Biochemist: This site poses a mixed chemical problem. The target is a family 4 uracil-DNA glycosylase from Bacillus, possibly one domain of it; enzymes of this class remove uracil from DNA. Its helices present acids (E81, E85, E88) close to bases (R77, R89), with greasy L80 and L82 between them, and a neighbouring loop adds H36 and Q38. A binder has to pair the charges, cover the grease and satisfy the polar loop all at once. The binder here is an antibody Fv, numbered sequentially along each chain.

Target: MLDYELAHMDSPVIVTLGNIALKRLAGNNKKITDVHGQLLKQPIQKLKNIQQAEFIWTEKEYNIFPTFHPASIFYNRSLLELIYEDLERLKNILG

Starting antibody, HC and LC: VH: EVQLQQSGPELVKPGASVKMSCKASGYISTLTYMNWVKQSHGKSLEWIGRIPTLDGYVFYNQKFKGKATLTVDKSSRTAHMELRSLTSADSALYFCVRTDYDDGNLGVYWGQGTTVTVSS VL: DILLTQSPAILSVSPGERVSFSCRASQSVIEYLHWYQQRTNGSPRLVIKYASELESGIPSRFSGSGSGTDFTLSINSVESEDIADYYCQQSLRVSYTFGGGTKLEIK

Backbone model:
Amino acid sequence: MLDYELAHMDSPVIVTLGNIALKRLAGNNKKITDVHGQLLKQPIQKLKNIQQAEFIWTEKEYNIFPTFHPASIFYNRSLLELIYEDLERLKNILG
Amino acid sequence: EVQLQQSGPELVKPGASVKMSCKASGYISTLTYMNWVKQSHGKSLEWIGRIPTLDGYVFYNQKFKGKATLTVDKSSRTAHMELRSLTSADSALYFCVRTDYDDGNLGVYWGQGTTVTVSS
Amino acid sequence: DILLTQSPAILSVSPGERVSFSCRASQSVIEYLHWYQQRTNGSPRLVIKYASELESGIPSRFSGSGSGTDFTLSINSVESEDIADYYCQQSLRVSYTFGGGTKLEIK
């Protein structure tokens, strides 16, 4: 689901799964435990060029909806409850 | 140690509103939630909804949308539930229930309950 | 909503007997099914979480089993302090739901 652009609507929502995808897209200061299930509206990071270690922020803002990575359930099964709750909220946001 | 202190019994008239509280002690994180549960006639348990204890999006049982409103005051670590347009069907024991999600271990803690009695 | 059906409504047993409580879900809850005990005038307390995990502080005579739609709580030698109402609850999908309860009585 990371970076998947749904060919839907005027206001697409990018769903990120886990800390790695969240930080890659929305910045290293984000933590999944702080922002899961919240709709974030901000620029995203994208690769600049072959210097791979350098990112730039888009000028356009995007809607980002982070949740836990499904693989996290192997370490903490209670997180499935939070993932399902997050997805229920996402469903309500999308209408 | 986690402890939940609920406000005292309420005797109210039909059509009124009541707002009860649940104060949490102990460690609170972004993965700590306050649930509310209705117990009718000392038996039937119904989940009303839940709210993050550090505030956030509220999930309601559809049956209680419009009846119940969940809020938190982060500074006092107090969750509130307001019930509106009370009828005799709202007379019940109401519990706050804290759920903690942490590394591999779900914590569940119940308050002592708040009795609401609706009588004319 | 996921309906949880508990049976029977009342279990009446002698001290020292084994007893089993049944909970059936209208659709799979995987292992996201928990058991609560509520003594008269008390708050519910968690006994078994995730179908089979004994909660800390609960006597080892309590056990749980099942997955999917069929779940069982067992007490292998009932004691007088076990007189209570017992409820199952699912936490897989919002809205969370409880079973109707089973009352345990000691003859």
């Amino acid at each position: 689901m990371l970076d998947y652009e749904l060919a839907h609507m005027d206001s697409p929502v990018i769903v990120t799964l886990g800390n790695i995808a969240l930080k890659r897209l929305a910045g290293n200061n984000k933590k999944i435990t702080d922002v899961h299930g919240q709709l974030l509206k901000q620029p995203i990071q994208k690769l600049k060029n072959i210097q791979q270690a350098e990112f730039i922020w888009t000028e356009k803002e995007y809607n980002i909806f982070p949740t836990f990575h499904p693989a996290s359930i192997f370490y903490n099964r209670s997180l499935l409850e939070l993932i399902y709750e997050d997805l229920e909220r996402l469903k309500n946001i999308l209408g | 140690e986690v402890q939940l202190q609920q406000s005292g019994p309420e005797l109210v008239k039909p059509g009124a509103s009541v707002k009860m509280s649940c104060k949490a002690s102990g460690y609170i994180s972004t993965l700590t939630y306050m649930n509310w549960v209705k117990q009718s006639h000392g038996k039937s348990l119904e989940w009303i909804g839940r709210i993050p204890t550090l505030d956030g999006y509220v999930f309601y049982n559809q049956k209680f949308k419009g009846k119940a409103t969940l809020t938190v005051d982060k500074s006092s670590r107090t969750a509130h539930m307001e019930l509106r347009s009370l009828t005799s069907a709202d007379s019940a024991l109401y519990f706050c229930v804290r759920t903690d999600y942490d590394d591999g271990n779900l914590g569940v803690y119940w308050g002592q309950g708040t009795t609401v009695t609706v009588s004319s | 909503d996921i309906l949880l059906t508990q049976s029977p409504a009342i279990l009446s047993v002698s001290p020292g007997e084994r007893v089993s409580f049944s909970c059936r879900a209208s659709q799979s809850v995987i292992e996201y099914l928990h058991w609560y005990q509520q003594r008269t005038n008390g708050s519910p307390r968690l006994v078994i979480k995730y179908a089979s995990e004994l909660e800390s502080g609960i006597p080892s005579r309590f056990s749980g089993s099942g997955s999917g739609t069929d779940f069982t709580l067992s007490i292998n030698s009932v004691e007088s302090e076990d007189i209570a109402d017992y409820y199952c609850q699912q936490s897989l999908r919002v809205s969370y739901t409880f079973g109707g309860g089973t009352k345990l009585e000691i003859k």

Structural biologist: One caution: the structures and the binding outcomes we discuss are all computed, and none is a laboratory measurement.

Biochemist: Take CDR-H3 first. How do you rate Y to N at HC position 101 as a modification to the antibody's binding?

Structural biologist: Harmful, most likely, and by a wide margin, so the starting design remains the running best. HC Y101 lies against target S78, E81 and L82 and hydrogen-bonds to E81. The model finds no reliable placement for the variant, so there are no new contacts to read. My inference is that asparagine is too small to replace the tyrosine ring's contact area.

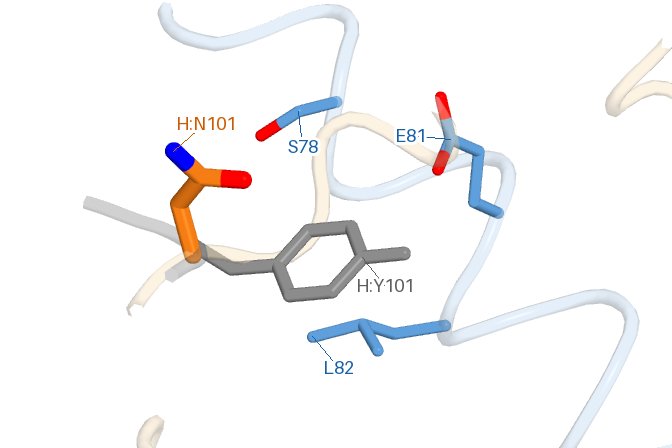
Close-up of Y to N at HC position 101, laid onto the earlier design's pose, with the old side chain gray, the new one orange and target residues S78, E81 and L82 blue. Each close-up shows one of several predicted models, with close polar atoms joined by dashes; the description keeps to bonds found in a majority of the models.

Biochemist: Does F to Y at HC position 59, in CDR-H2, render the antibody less effective at binding the target?

Structural biologist: Yes, less effective, according to the prediction, and the substitution is dropped. HC F59 rests on target E85, E88 and R89. The tyrosine gains a hydrogen bond to the backbone of E85 and still touches E85 and R89, but loses E88. The contacts don't clearly explain the decline; an added hydrogen bond simply doesn't guarantee a better variant.

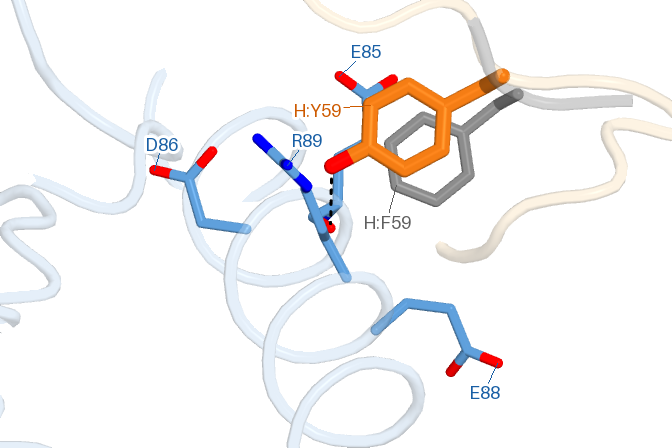
Close-up of F to Y at HC position 59, with target residues E85, D86, E88 and R89.

Biochemist: What would you expect D to N at HC position 102, next to Y101, to do to the strength of binding, if anything?

Structural biologist: Probably weaken it, and severely, so the running best is unchanged. Yet HC D102 only grazes target N76, and the variant has no trustworthy modelled pose. Contacts therefore can't account for the result. The two side chains are nearly the same size, so I would infer that the lost negative charge matters, perhaps within the antibody itself.

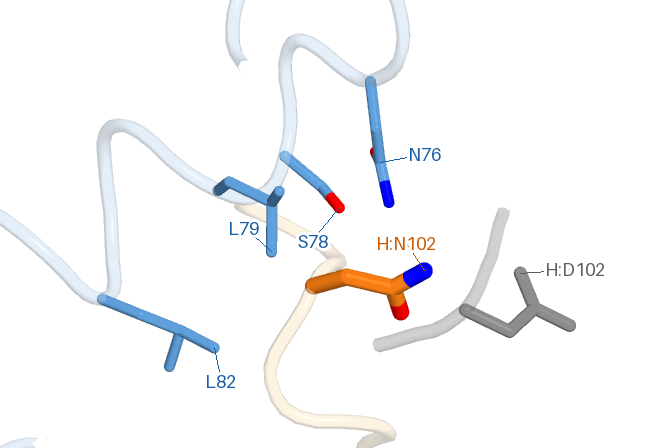
Close-up of D to N at HC position 102, laid onto the earlier design's pose, with target residues N76, S78, L79 and L82.

Biochemist: Does P to K at HC position 52, in CDR-H2, weaken binding?

Structural biologist: No, the prediction is that it strengthens it, and this variant becomes the running best. HC P52 has no steady target contact. K52 packs on H36 and hydrogen-bonds to both its side chain and its backbone, which probably outweighs sitting near the like-charged R89. Nearby, HC L31 now meets H36, L54 meets D34 and D55 meets Q38, while HC Y33 gives up its hydrogen bond to H36.

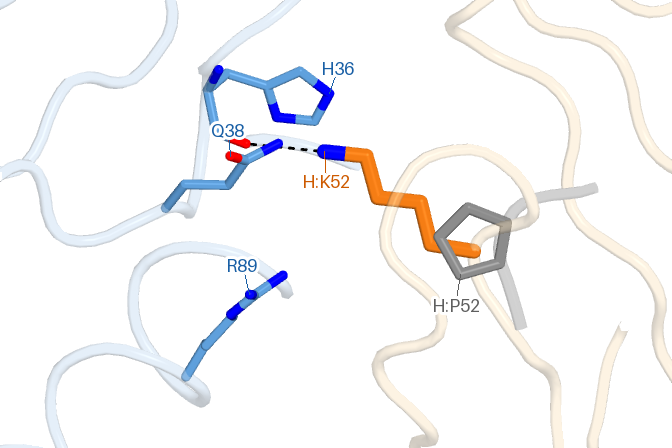
Close-up of P to K at HC position 52, with target residues H36, Q38 and R89.

Biochemist: With K52 in place, does Y to N at HC position 101 improve binding to the target?

Structural biologist: No, it is predicted to make binding much worse, just as it does without K52. The K52 design stays the running best. Y101 has the same partners, S78, E81 and L82, and again the variant yields no dependable pose. The new lysine evidently doesn't compensate for the missing tyrosine.

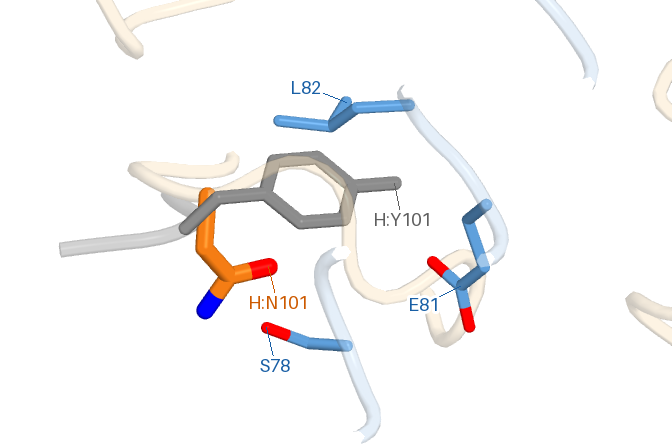
Close-up of Y to N at HC position 101 in the K52 design, laid onto the earlier design's pose, with target residues S78, E81 and L82.

Biochemist: Now a pair: Y to K at HC position 101 with Y to F at LC position 50, in CDR-L2. How do you rate it?

Structural biologist: Harmful, most likely, and strongly so; neither substitution is kept. LC Y50 packs on target R77 and S78 and, like HC Y101, hydrogen-bonds to E81. No confident structure emerges for the variant. The pair can't be separated here, but the result fits the earlier loss of Y101. I infer that lysine's charge near E81 doesn't make up for the missing aromatic ring.

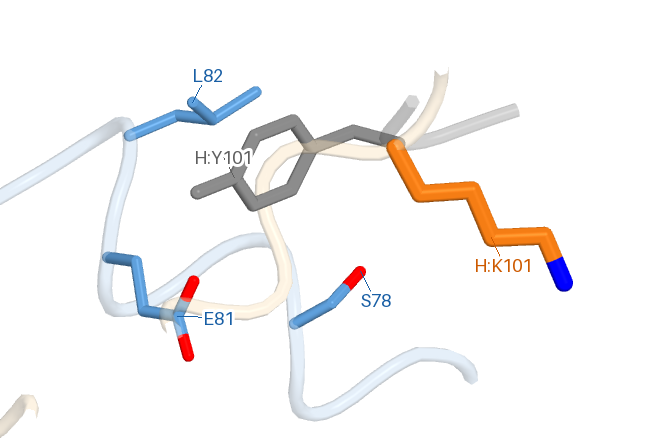
Close-up of Y to K at HC position 101, laid onto the earlier design's pose, with target residues S78, E81 and L82.

Biochemist: Does R to E at LC position 93, in CDR-L3, render the antibody less effective?

Structural biologist: Yes, less effective, by prediction, so R93 stays. The arginine packs on target Y84; the glutamate makes no lasting contact. HC Y101 also loses its hydrogen bond to E81, though LC Y50 gains packing there. A likely reason is that a negative side chain suits this acid-rich part of the target poorly.

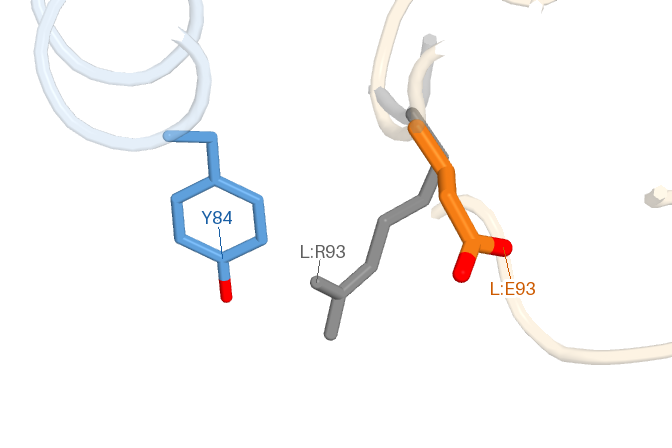
Close-up of R to E at LC position 93, with target residue Y84.

Biochemist: What would you expect K to Q at HC position 52 to do to the strength of binding?

Structural biologist: Probably weaken it, so K52 is retained. Glutamine relieves the like-charge proximity to R89, but it only skims H36 and R89, and both hydrogen bonds to H36 disappear. I infer that lysine's longer reach is worth more here than avoiding R89.

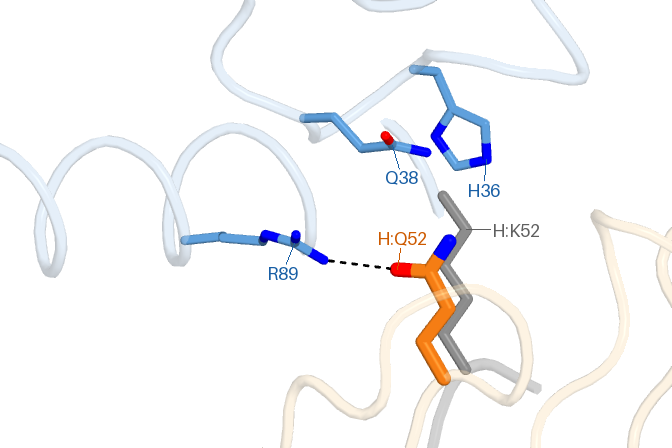
Close-up of K to Q at HC position 52, with target residues H36, Q38 and R89.

Biochemist: Does L to M at HC position 31, in CDR-H1, weaken binding?

Structural biologist: No, predicted binding looks about the same, and the running best keeps its leucine. L31 packs on target T33, H36 and F68; M31 keeps T33 and F68. HC K52 also loses its packing on H36. Both side chains are hydrophobic and similar in size, which plausibly explains the small effect.

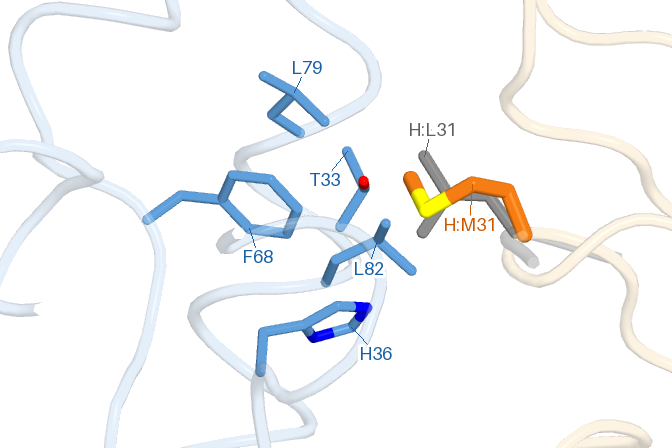
Close-up of L to M at HC position 31, with target residues T33, H36, F68, L79 and L82.

Biochemist: Two together in CDR-H2: L to N at HC position 54 and Y to S at HC position 57. Does the pair improve binding?

Structural biologist: Yes, the prediction favors it, and both substitutions carry forward. That is striking, because direct contact shrinks: L54 packs on D34 and Y57 on R89, with a hydrogen bond to N92, while N54 and S57 hardly reach the target. Elsewhere, HC Y33 regains its hydrogen bond to H36, K52 bonds to the backbone of T33, and D55 bonds to Q38. Those polar gains may explain the improvement, but this variant can't say which substitution matters.

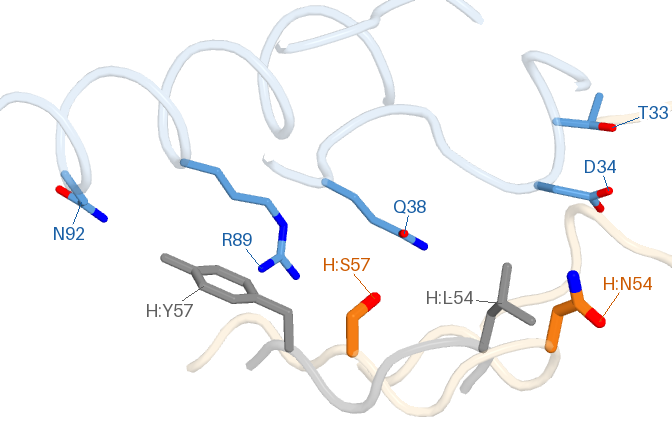
Close-up of L to N at HC position 54 and Y to S at HC position 57, with target residues T33, D34, Q38, R89 and N92.

Biochemist: How do you rate L to N at HC position 106, in CDR-H3?

Structural biologist: Beneficial, most likely, and it becomes part of the running best. The contacts say little: L106 only brushes S78 and E81, and N106 only brushes N76 and S78. My tentative inference is that a polar side chain suits these polar neighbors better than an oily one.

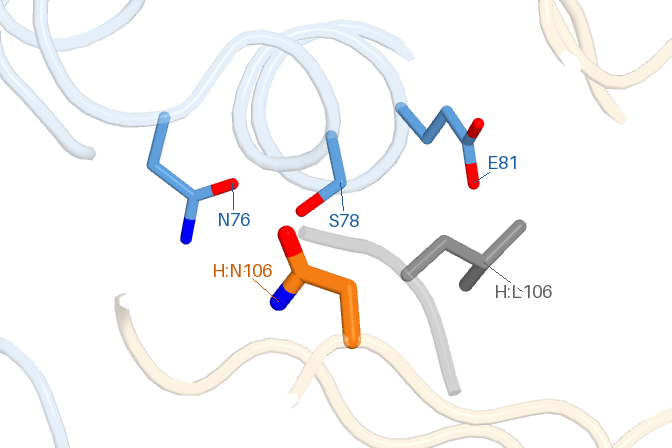
Close-up of L to N at HC position 106, with target residues N76, S78 and E81.

Biochemist: Does S to Y at HC position 57, which restores the original residue, render the antibody less effective?

Structural biologist: No; equally effective, as far as the prediction can tell, so S57 stays. Y57 packs on R89 again, and HC T30 gains contacts with T33 and D34, but HC Y33 loses its hydrogen bond to H36 and the backbone of HC V58 loses one to R89. Gains and losses seem to offset. This also hints that N54 did more than S57 in the earlier pair, though N54 is never tested alone.

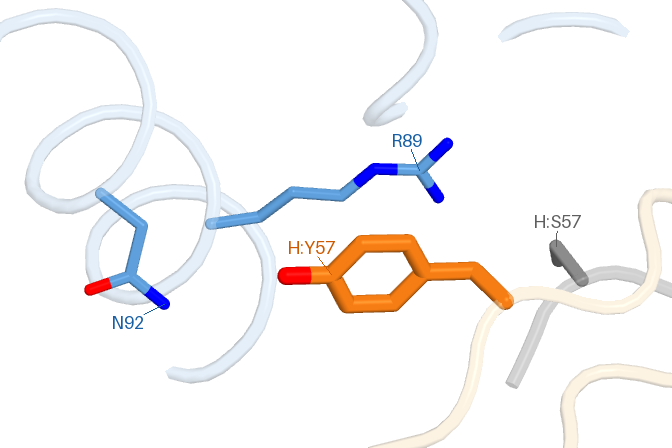
Close-up of S to Y at HC position 57, with target residues R89 and N92.

Biochemist: What would you expect T to Q at HC position 30, in CDR-H1, together with Y to E at LC position 32, in CDR-L1, to do to binding?

Structural biologist: Probably weaken it, so neither is adopted. At HC position 30, both residues make only marginal contact. LC Y32 packs on target R77, L80 and E81 and hydrogen-bonds to the backbone of R77; E32 keeps only L80 and sits near like-charged E81. That repulsion is a plausible cause, but the pair isn't separated.

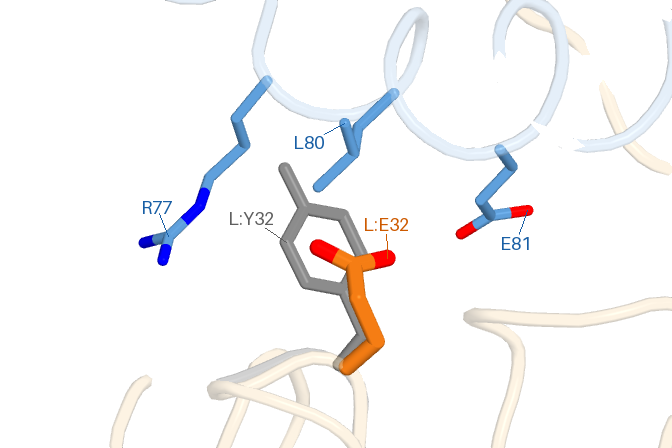
Close-up of Y to E at LC position 32, with target residues R77, L80 and E81.

Biochemist: Does the pair K to Y at HC position 52 and N to L at HC position 106 weaken binding?

Structural biologist: Yes, it does, and heavily, in the prediction; the running best stands. Y52 keeps the hydrogen bond to the backbone of T33 and packs on H36, but loses K52's hydrogen bond to H36. L106 undoes a substitution already predicted to help, so some loss is expected from that alone. New hydrogen bonds from HC N54 and the Y101 backbone don't rescue the variant, and the contacts don't explain so large a drop.

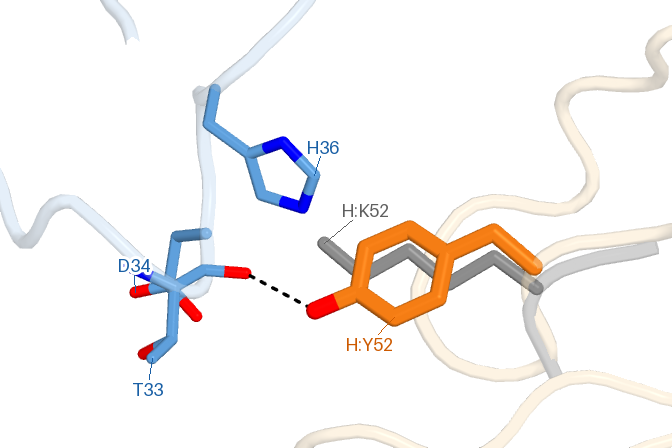
Close-up of K to Y at HC position 52, with target residues T33, D34 and H36.

Biochemist: Does Y to G at HC position 33, in CDR-H1, combined with Y to Q at LC position 50, improve binding?

Structural biologist: No, it is predicted to make binding worse, and both tyrosines stay. HC Y33 hydrogen-bonds to H36 and packs on L82; glycine, with no side chain to offer, does neither. LC Q50 still packs on R77 but loses the hydrogen bond to E81. Lost aromatic surface is a reasonable inference, with the blame unassigned between the two.

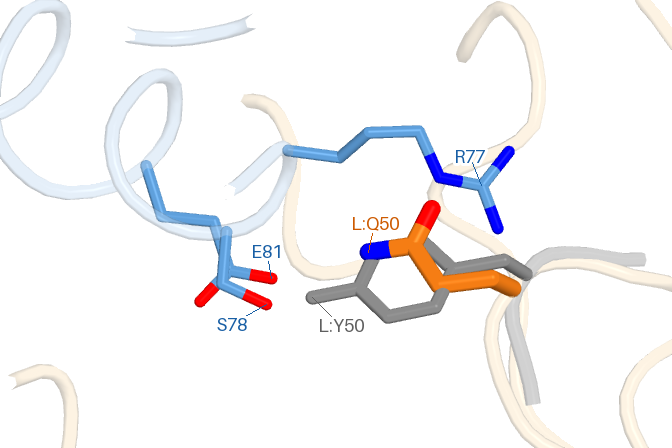
Close-up of Y to Q at LC position 50, with target residues R77, S78 and E81.

Biochemist: So which design stands as the overall best?

Structural biologist: The one carrying K52, N54, S57 and N106 in HC, with LC unchanged. It is predicted to bind far better than the start.

Final antibody, HC and LC: VH: EVQLQQSGPELVKPGASVKMSCKASGYISTLTYMNWVKQSHGKSLEWIGRIKTNDGSVFYNQKFKGKATLTVDKSSRTAHMELRSLTSADSALYFCVRTDYDDGNNGVYWGQGTTVTVSS VL: DILLTQSPAILSVSPGERVSFSCRASQSVIEYLHWYQQRTNGSPRLVIKYASELESGIPSRFSGSGSGTDFTLSINSVESEDIADYYCQQSLRVSYTFGGGTKLEIK

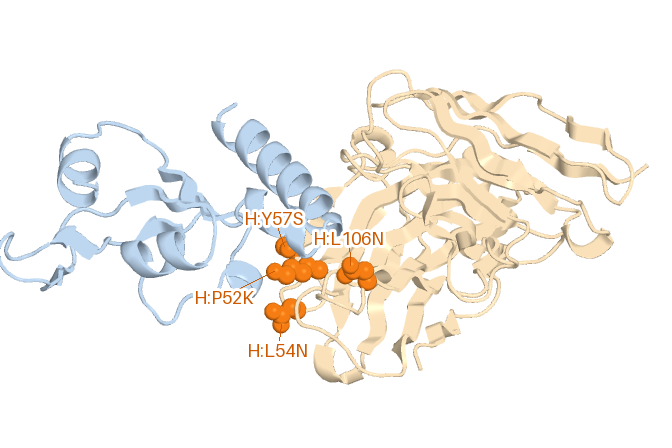
The whole final complex, with the target pale blue, the antibody pale orange and the side chains that differ from the start shown as orange spheres.

Biochemist: What, then, does this target want from a binder?

Structural biologist: The predictions favor an aromatic anchor at HC 101, where tyrosine meets S78, E81 and L82; avoid asparagine there, and probably lysine. Keep phenylalanine at HC 59 and aspartate at HC 102, although contacts explain neither preference well. At HC 52, favor a long, hydrogen-bonding lysine for the T33 and H36 loop region; proline and glutamine do worse, and tyrosine fares badly in a pair.

Biochemist: And the more tolerant positions?

Structural biologist: HC 31 accepts leucine or methionine, and HC 57 accepts serine or tyrosine. Asparagine is favored over leucine at HC 106, and probably at HC 54. In LC, avoid glutamate at 93 near the acidic helix, and probably at 32. Tyrosines at HC 33, LC 32 and LC 50 look worth keeping, though each is tested only in pairs. The modelled salt bridges, HC R50 to E85 and LC E31 and E53 to R77, match the target's charges, but no variant tests them.